The target is the transcriptional regulator MraZ from Methylobacillus flagellatus.

Target sequence: MFRGATSLNMDAKGRLAVPAKHRDALHAQSEGNLVLTAHPHRCLLLYPLPAWEPIQSKIMALSSFDRQSSALQRLLVGFAEDVELDGAGRLLVSPVLREFAGFEKQVMLVGQGSHFELWSMEAWRAQLQQVMSAESVELPDELEGFSL

Starting minibinder sequence: GREEKKAEVLAIQKEQVRLNMAFEDFMIAAWDAAEEKGISDDEFDVFRSGAEAVYDRKMAPIKDRLMRVLRRKNN

This is the structural model for those sequences.
């Protein structure tokens, strides 16, 4: 169960160090094998590989005749990249995924239970400002546990 | 009813955002100061861990309250 939000600095090669508090669980769940992919909200999703596999299966079971489902399949599965934690607990974010999410120096790592989100600091603040300016909220349906 | 639940959820979410934004502002300033003074990454990580623990302690009751509202049956 991954929780909390932490700011990370990206190094010149595009690597992010996962905080020590999460490393043991990631190695235990996946031996350091992770999946990084794009989300429609312009953030990245980071899953331990075993947690990603059932999510990928569900996404690929969506109807290919539905334009929204096909677009989701192309984004979530089509942009998915296997990444591995190195000996120092770092992972590489590819140039394509960095550009997609607008990553610069600071990146927010946000725990979401079975996975993480990665946000540029600018995009994270824009998300927070949308909440602060909202006048109402939509209550999520029973699919909240599979939020992507 | 459902509209009252939506208003409660939104108010709690705004409370979480205010706490998060204040914490992010604090951490950005702390990181900038650490860089200016040449503080090592390891030394800053110790400071960050302590600051995150305080933040988590403040956020926990807000998250608990949100979960209670979300689990409440609509009337």
């Amino acid at each position: 169960m991954f929780r909390g939000a932490t700011s990370l600095n990206m190094d010149a090669k595009g690597r992010l160090a996962v905080p020590a508090k999460h490393r043991d669980a990631l190695h235990a769940q996946s031996e350091g094998n992770l999946v990084l992919t794009a989300h429609p909200h312009r953030c990245l999703l980071l899953y331990p590989l075993p947690a990603w596999e059932p999510i990928q299966s569900k996404i690929m079971a969506l109807s290919s005749f539905d334009r929204q489902s096909s677009a989701l399949q192309r984004l979530l599965v089509g942009f998915a990249e296997d990444v591995e934690l190195d000996g120092a607990g770092r992972l590489l974010v590819s140039p394509v995924l960095r550009e997609f999410a607008g990553f610069e120096k600071q990146v927010m790592l946000v725990g979401q239970g079975s996975h993480f989100e990665l946000w540029s600091m600018e995009a994270w603040r824009a998300q927070l400002q949308q909440v602060m300016s909202a006048e109402s909220v939509e209550l999520p349906d029973e699919l909240e546990g599979f939020s992507l | 009813g459902r509209e009252e639940k939506k208003a409660e959820v939104l108010a709690i979410q705004k409370e979480q955002v205010r706490l998060n934004m204040a914490f992010e502002d604090f951490m950005i300033a702390a990181w900038d100061a650490a860089e200016e003074k040449g503080i090592s990454d390891d030394e800053f990580d110790v400071f960050r861990s302590g600051a995150e623990a305080v933040y988590d302690r403040k956020m926990a009751p807000i998250k608990d309250r949100l979960m209670r509202v979300l689990r409440r049956k609509n009337n």

All structures and effects on binding here are computed predictions, untested by experiment.

## Step 1: position 20

Problem: Judge the binder's p.Asn20Met variant: does binding drop?

Solution: No, predicted binding climbs sharply. Asn20, in the first helix, hydrogen-bonds to target Trp124, whereas methionine only grazes target Leu128. That hardly explains the gain, though new salt bridges from binder Arg2 and Lys6 to target Glu142 may contribute. This variant becomes the reference, the best design so far.

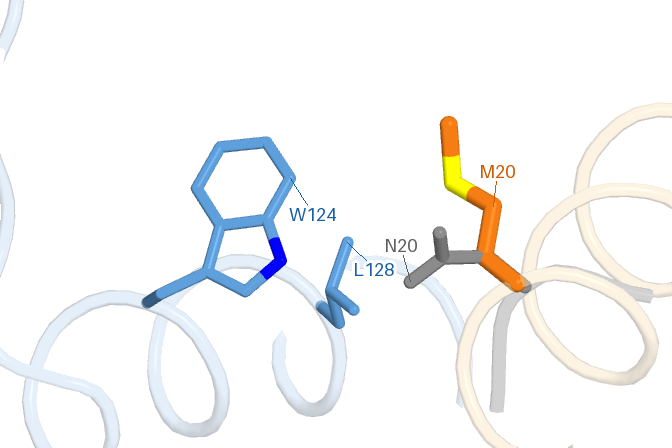
The p.Asn20Met replacement, with the old side chain gray, the new one orange, and target Trp124 and Leu128 blue. In every panel, a dashed line is a polar contact in that particular model; the text goes by what most predictions agree on, which may be fewer bonds.

## Step 2: positions 28 and 31

Problem: What do p.Ile28Phe and p.Trp31Asn do to the strength of the complex?

Solution: They are predicted to strengthen it. In the first helix, Ile28 touches only target Gln106, while the larger phenylalanine also reaches Ser7, Leu8, Met108 and Met121. Asn31 keeps tryptophan's contact with target Asn9 and adds a hydrogen bond to the Ser7 backbone. Binder Asp32 and Asp45 gain polar contacts, while Glu52 loses a hydrogen bond. Broader packing and new bonds may both help, and both replacements join the reference.

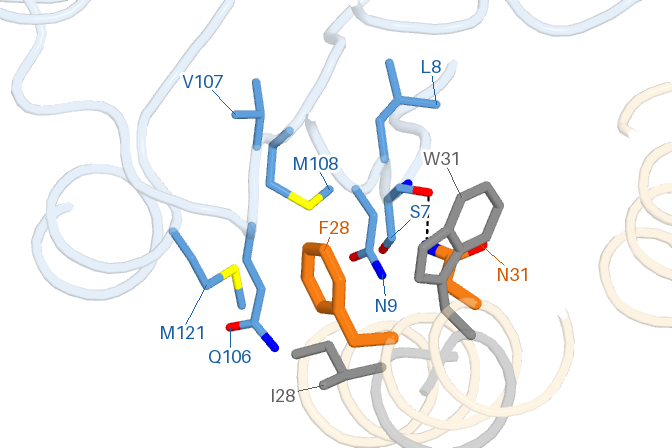
The p.Ile28Phe and p.Trp31Asn replacements with target Ser7 to Asn9, Gln106, Met108 and Met121.

## Step 3: position 52

Problem: Would the p.Glu52Asp variant bind more weakly than the reference, or more strongly?

Solution: Probably neither; the predictions are roughly equal. The shorter acid keeps the salt bridge from the second helix to target Lys21, so either length seems to serve. The reference stands.

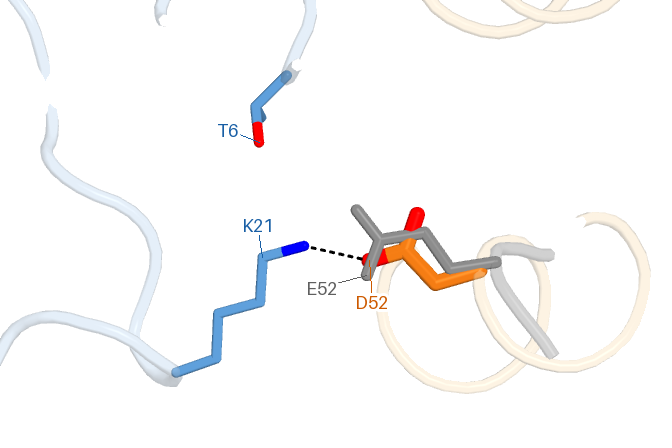
The p.Glu52Asp replacement with target Thr6 and Lys21.

## Step 4: position 14

Problem: In your opinion, does p.Lys14Arg push affinity up or down?

Solution: In neither direction, by prediction. Like lysine, arginine at this first-helix site lies against target Val131 and Met132 and hydrogen-bonds to the backbone of Met132 and Ala134. Both offer a long stem tipped with hydrogen-bond donors. The reference keeps lysine.

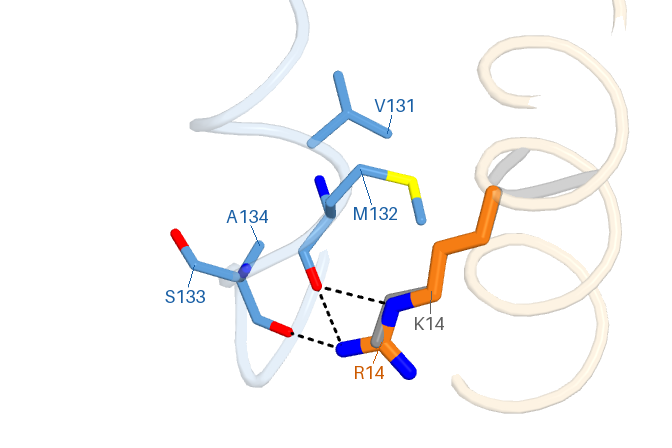
The p.Lys14Arg replacement with target Val131 to Ala134.

## Step 5: positions 18 and 52

Problem: Should you worry that p.Arg18Lys with p.Glu52Ile might wreck binding?

Solution: Yes, binding is predicted to worsen greatly. Lys18 preserves the contact with target Met132, but uncharged Ile52 cannot form the salt bridge to target Lys21. Binder Phe28 and Asp45 also lose some packing. The missing charge is the likelier cause, though neither replacement is tested alone. Both are set aside.

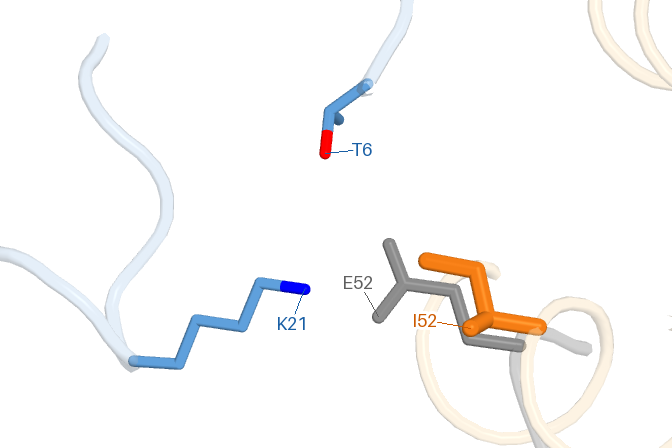
The p.Glu52Ile replacement with target Thr6 and Lys21.

## Step 6: position 25

Problem: Would p.Asp25Ile compromise the binder's hold on the target?

Solution: Yes, the predicted hold is far weaker. Asp25, in the first helix, forms a salt bridge with target Arg125, which nonpolar isoleucine cannot do. The variant cannot be placed reliably on the target, so this explanation is tentative. Asp25 stays.

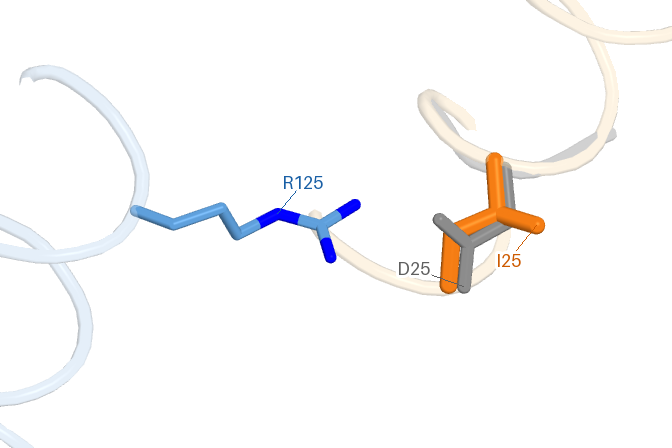
The p.Asp25Ile replacement, laid onto the reference pose, with target Arg125.

## Step 7: position 25

Problem: Judge the p.Asp25Pro variant: does binding drop?

Solution: Yes, predicted binding drops. Proline makes no lasting target contact, and binder Met21 loses its hold on target Arg125 and Leu128. Proline may distort the helix, but the setback with isoleucine suggests a shared cause in the lost salt bridge. The reference is unchanged.

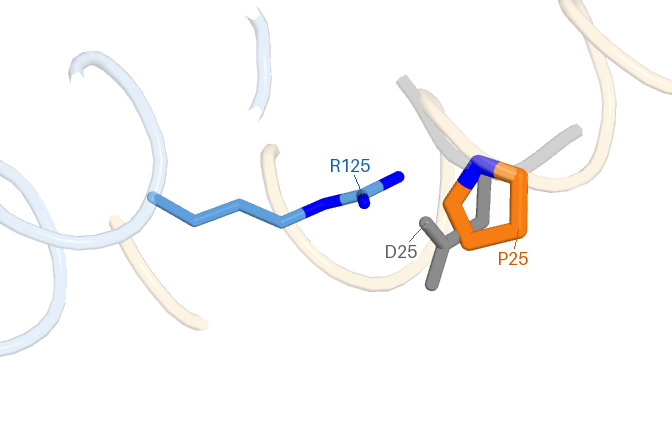
The p.Asp25Pro replacement with target Arg125.

## Step 8: positions 31 and 58

Problem: What do p.Asn31Gln and p.Lys58Arg do to the strength of the complex?

Solution: Nothing notable is predicted. Gln31 retains asparagine's contacts, touches target Leu8 and adds a hydrogen bond to the Asn9 backbone, without evident benefit. Position 58, in the second helix, has no stable target contact with either side chain. Neither replacement is kept.

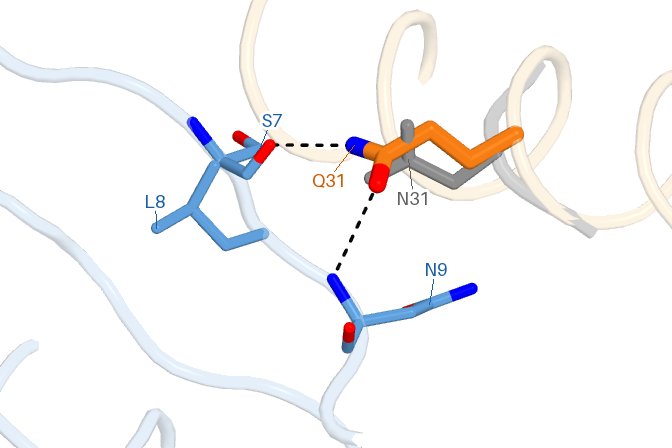
The p.Asn31Gln replacement with target Ser7, Leu8 and Asn9.

## Step 9: positions 28 and 52

Problem: Would p.Phe28Leu with p.Glu52Asp make binding weaker than in the reference, or stronger?

Solution: Much weaker, by prediction. Leu28 reaches only target Gln106, binder Asn31 and Asp32 lose their hydrogen bonds to the target, and Asp52 now misses target Lys21. Since p.Glu52Asp alone is neutral, losing the aromatic ring is the likely cause, although the replacements may interact. Both are dropped.

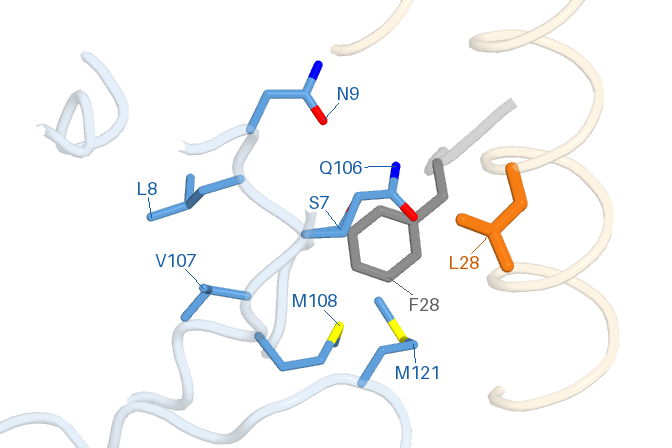
The p.Phe28Leu replacement with target Ser7, Leu8, Gln106, Met108 and Met121.

## Step 10: positions 31 and 48

Problem: Do you think p.Asn31Phe and p.Arg48Gln push affinity up or down?

Solution: Computed affinity seems to move neither way. Phe31 rests against target Ser7, Leu8 and Asn9 but gives up the hydrogen bond to the Ser7 backbone. Gln48, in the second helix, supplies one, in place of arginine's packing against target Thr6 and Pro19. Binder Asp32 loses its polar contacts. Gains and losses may cancel, and the reference stands.

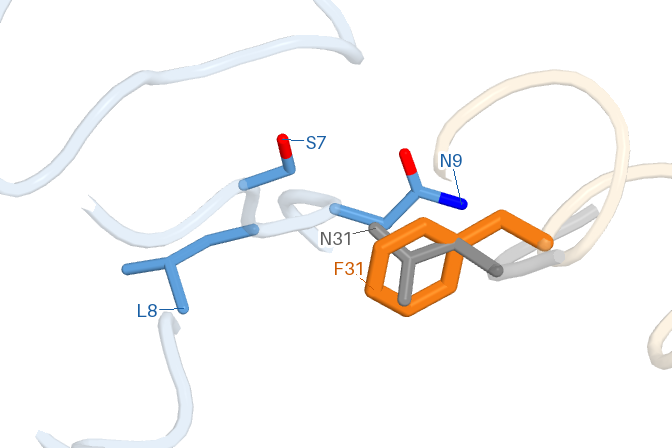
The p.Asn31Phe replacement with target Ser7, Leu8 and Asn9.

## Step 11: positions 28 and 35

Problem: Is there reason to fear that p.Phe28Asn with p.Glu35Tyr might ruin binding?

Solution: Yes, modelled binding is far worse. Small, polar Asn28 merely brushes target Ser7 and Gln106, and binder Asn31 loses its contacts. Further along the first helix, Tyr35 forfeits glutamate's salt bridge to target Lys105. Either loss could matter, and neither replacement is kept.

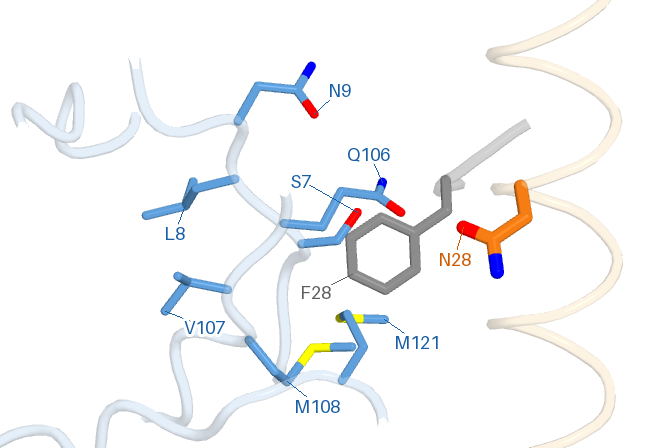
The p.Phe28Asn replacement with target Ser7, Leu8, Gln106, Met108 and Met121.

## Step 12: positions 10 and 31

Problem: Would p.Leu10Tyr with p.Asn31Ser compromise the binder's hold?

Solution: Yes, severely, according to the prediction. Leu10, in the first helix, lies along the target loop from Ala134 to Val137. Tyrosine may be too bulky there, or Ser31 too short to reach target Ser7, but the modelled complex is too uncertain to tell. Both are discarded.

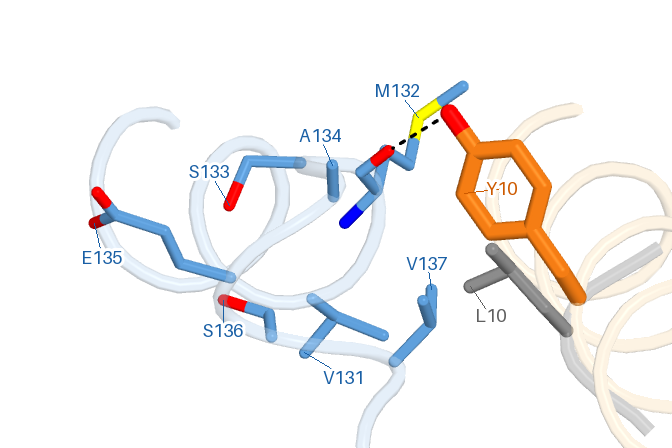
The p.Leu10Tyr replacement with target Val131 to Val137.

## Step 13: position 28

Problem: Judge the p.Phe28Ala variant: does binding drop?

Solution: Yes, predicted binding drops steeply. Alanine's methyl group keeps none of the ring's contacts, and binder Asn31 again loses target Ser7 and Asn9. This lone replacement isolates the importance of Phe28, whose ring probably both covers the target surface and steadies neighboring contacts. Phe28 stays.

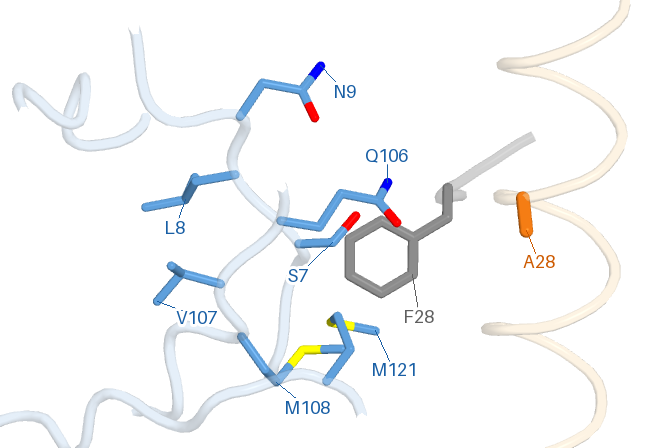
The p.Phe28Ala replacement with target Ser7, Leu8, Gln106, Met108 and Met121.

## Step 14: position 45

Problem: What does p.Asp45Val do to the strength of the complex?

Solution: It is expected to weaken it greatly. Asp45, in the second helix, forms a salt bridge with target Arg23 and sits against Ala20, hydrogen-bonding to its backbone. Nonpolar valine does none of this, suggesting that the acid anchors this helix. The reference keeps Asp45.

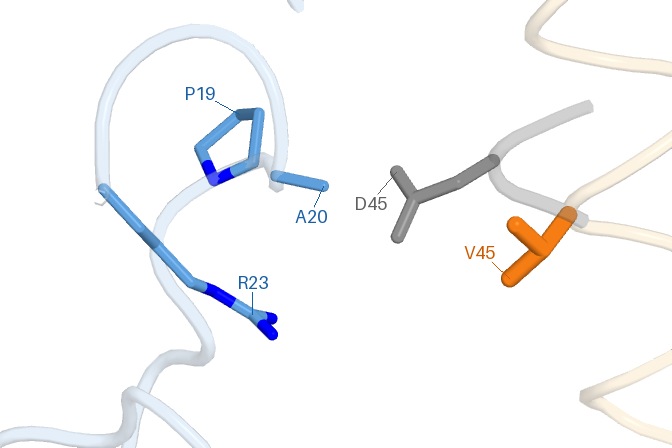
The p.Asp45Val replacement with target Pro19, Ala20 and Arg23.

## Step 15: position 31

Problem: Would p.Asn31Gln alone make binding weaker or stronger?

Solution: Probably neither; modelled binding is about equal. As in step 8, the longer amide also reaches target Leu8 and the Asn9 backbone, so extra contacts need not make a better design. Asn31 stays.

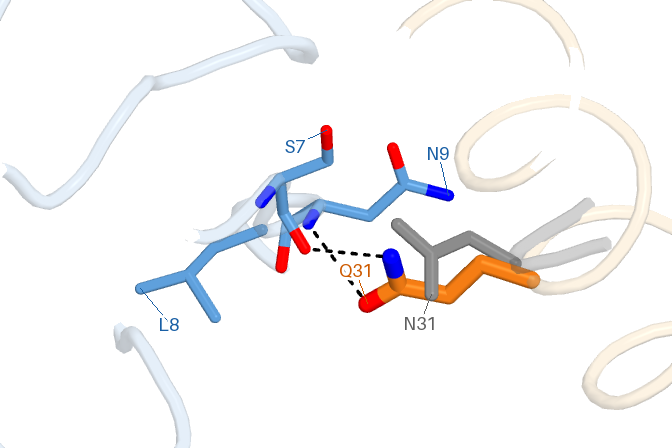
The p.Asn31Gln replacement with target Ser7, Leu8 and Asn9.

## Step 16: positions 17 and 35

Problem: In your view, do p.Val17Trp and p.Glu35Tyr push affinity up or down?

Solution: Far down, by prediction. Val17, in the first helix, nestles against target Leu128, Val131 and Met132, where tryptophan may not fit, and Tyr35 removes the charge facing target Lys105. No dependable bound structure emerges, and the two effects cannot be separated. The reference stands.

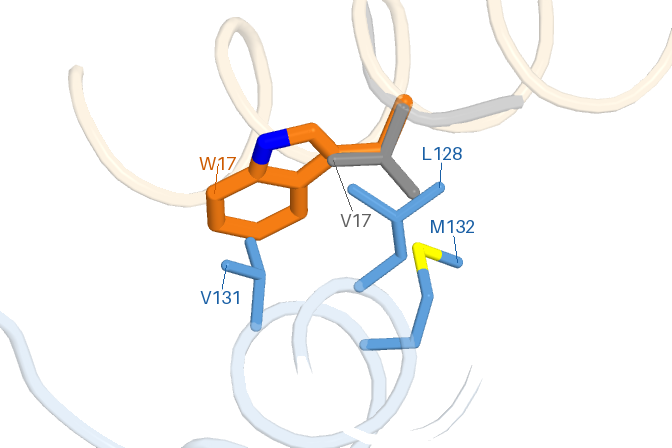
The p.Val17Trp replacement, laid onto the reference pose, with target Leu128, Val131 and Met132.

## Step 17: position 6

Problem: Should you worry that p.Lys6Asp might harm binding?

Solution: Yes, binding is predicted to worsen. Lys6, early in the first helix, leans on target Leu139 and pairs with Glu142. Aspartate only skims target Val137 and Leu139, and Glu142 may repel it. Binder Arg2, Lys5 and Leu10 also lose packing on this loop, and a new hydrogen bond from binder Asn74 to target Glu144 apparently cannot compensate. Lys6 stays.

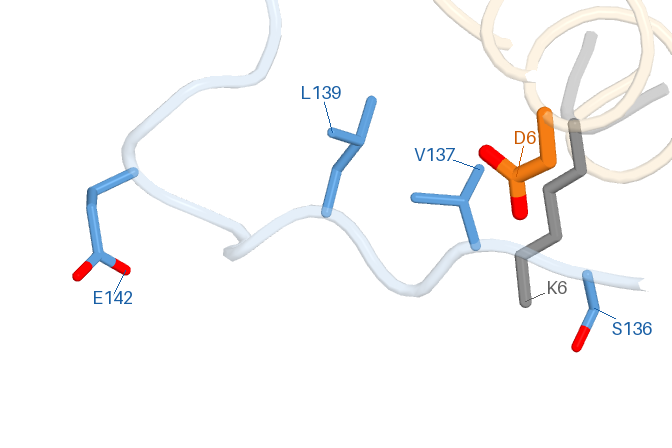
The p.Lys6Asp replacement with target Ser136, Val137, Leu139 and Glu142.

## What the target wants

The best design overall is that of step 2, carrying p.Asn20Met, p.Ile28Phe and p.Trp31Asn. It is predicted to bind far better than the start, with a confidently modelled interface.

Final sequence: GREEKKAEVLAIQKEQVRLMMAFEDFMFAANDAAEEKGISDDEFDVFRSGAEAVYDRKMAPIKDRLMRVLRRKNN

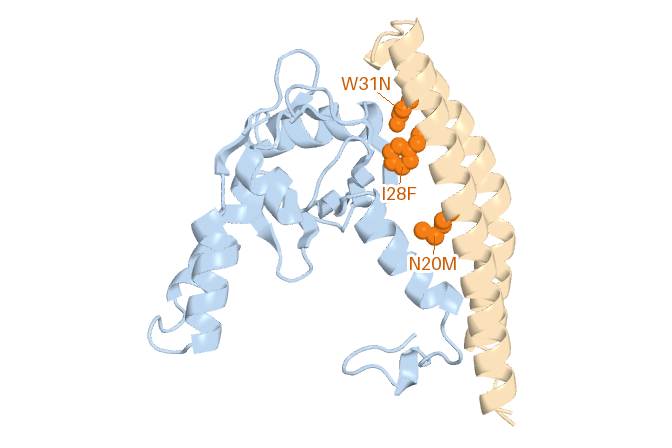
The final complex, with the target pale blue, the binder pale orange and the side chains that differ from the start as orange spheres.

The predictions favor a large aromatic side chain, phenylalanine, at binder position 28, spanning target Ser7, Leu8, Gln106, Met108 and Met121. They prefer methionine to asparagine at position 20, for reasons its contacts leave unclear. They also favor complementary charges: acids at binder positions 25, 45 and probably 52, facing target Arg125, Arg23 and Lys21 respectively, and lysine at position 6, facing target Glu142. Binder position 14 accepts lysine or arginine, and position 31 either amide.

Paired replacements suggest, less firmly, keeping moderately sized aliphatic side chains at binder positions 10 and 17 and an acid at 35. The predictions argue most clearly against shrinking Phe28, making Asp25 or Asp45 nonpolar, and reversing the charge of Lys6.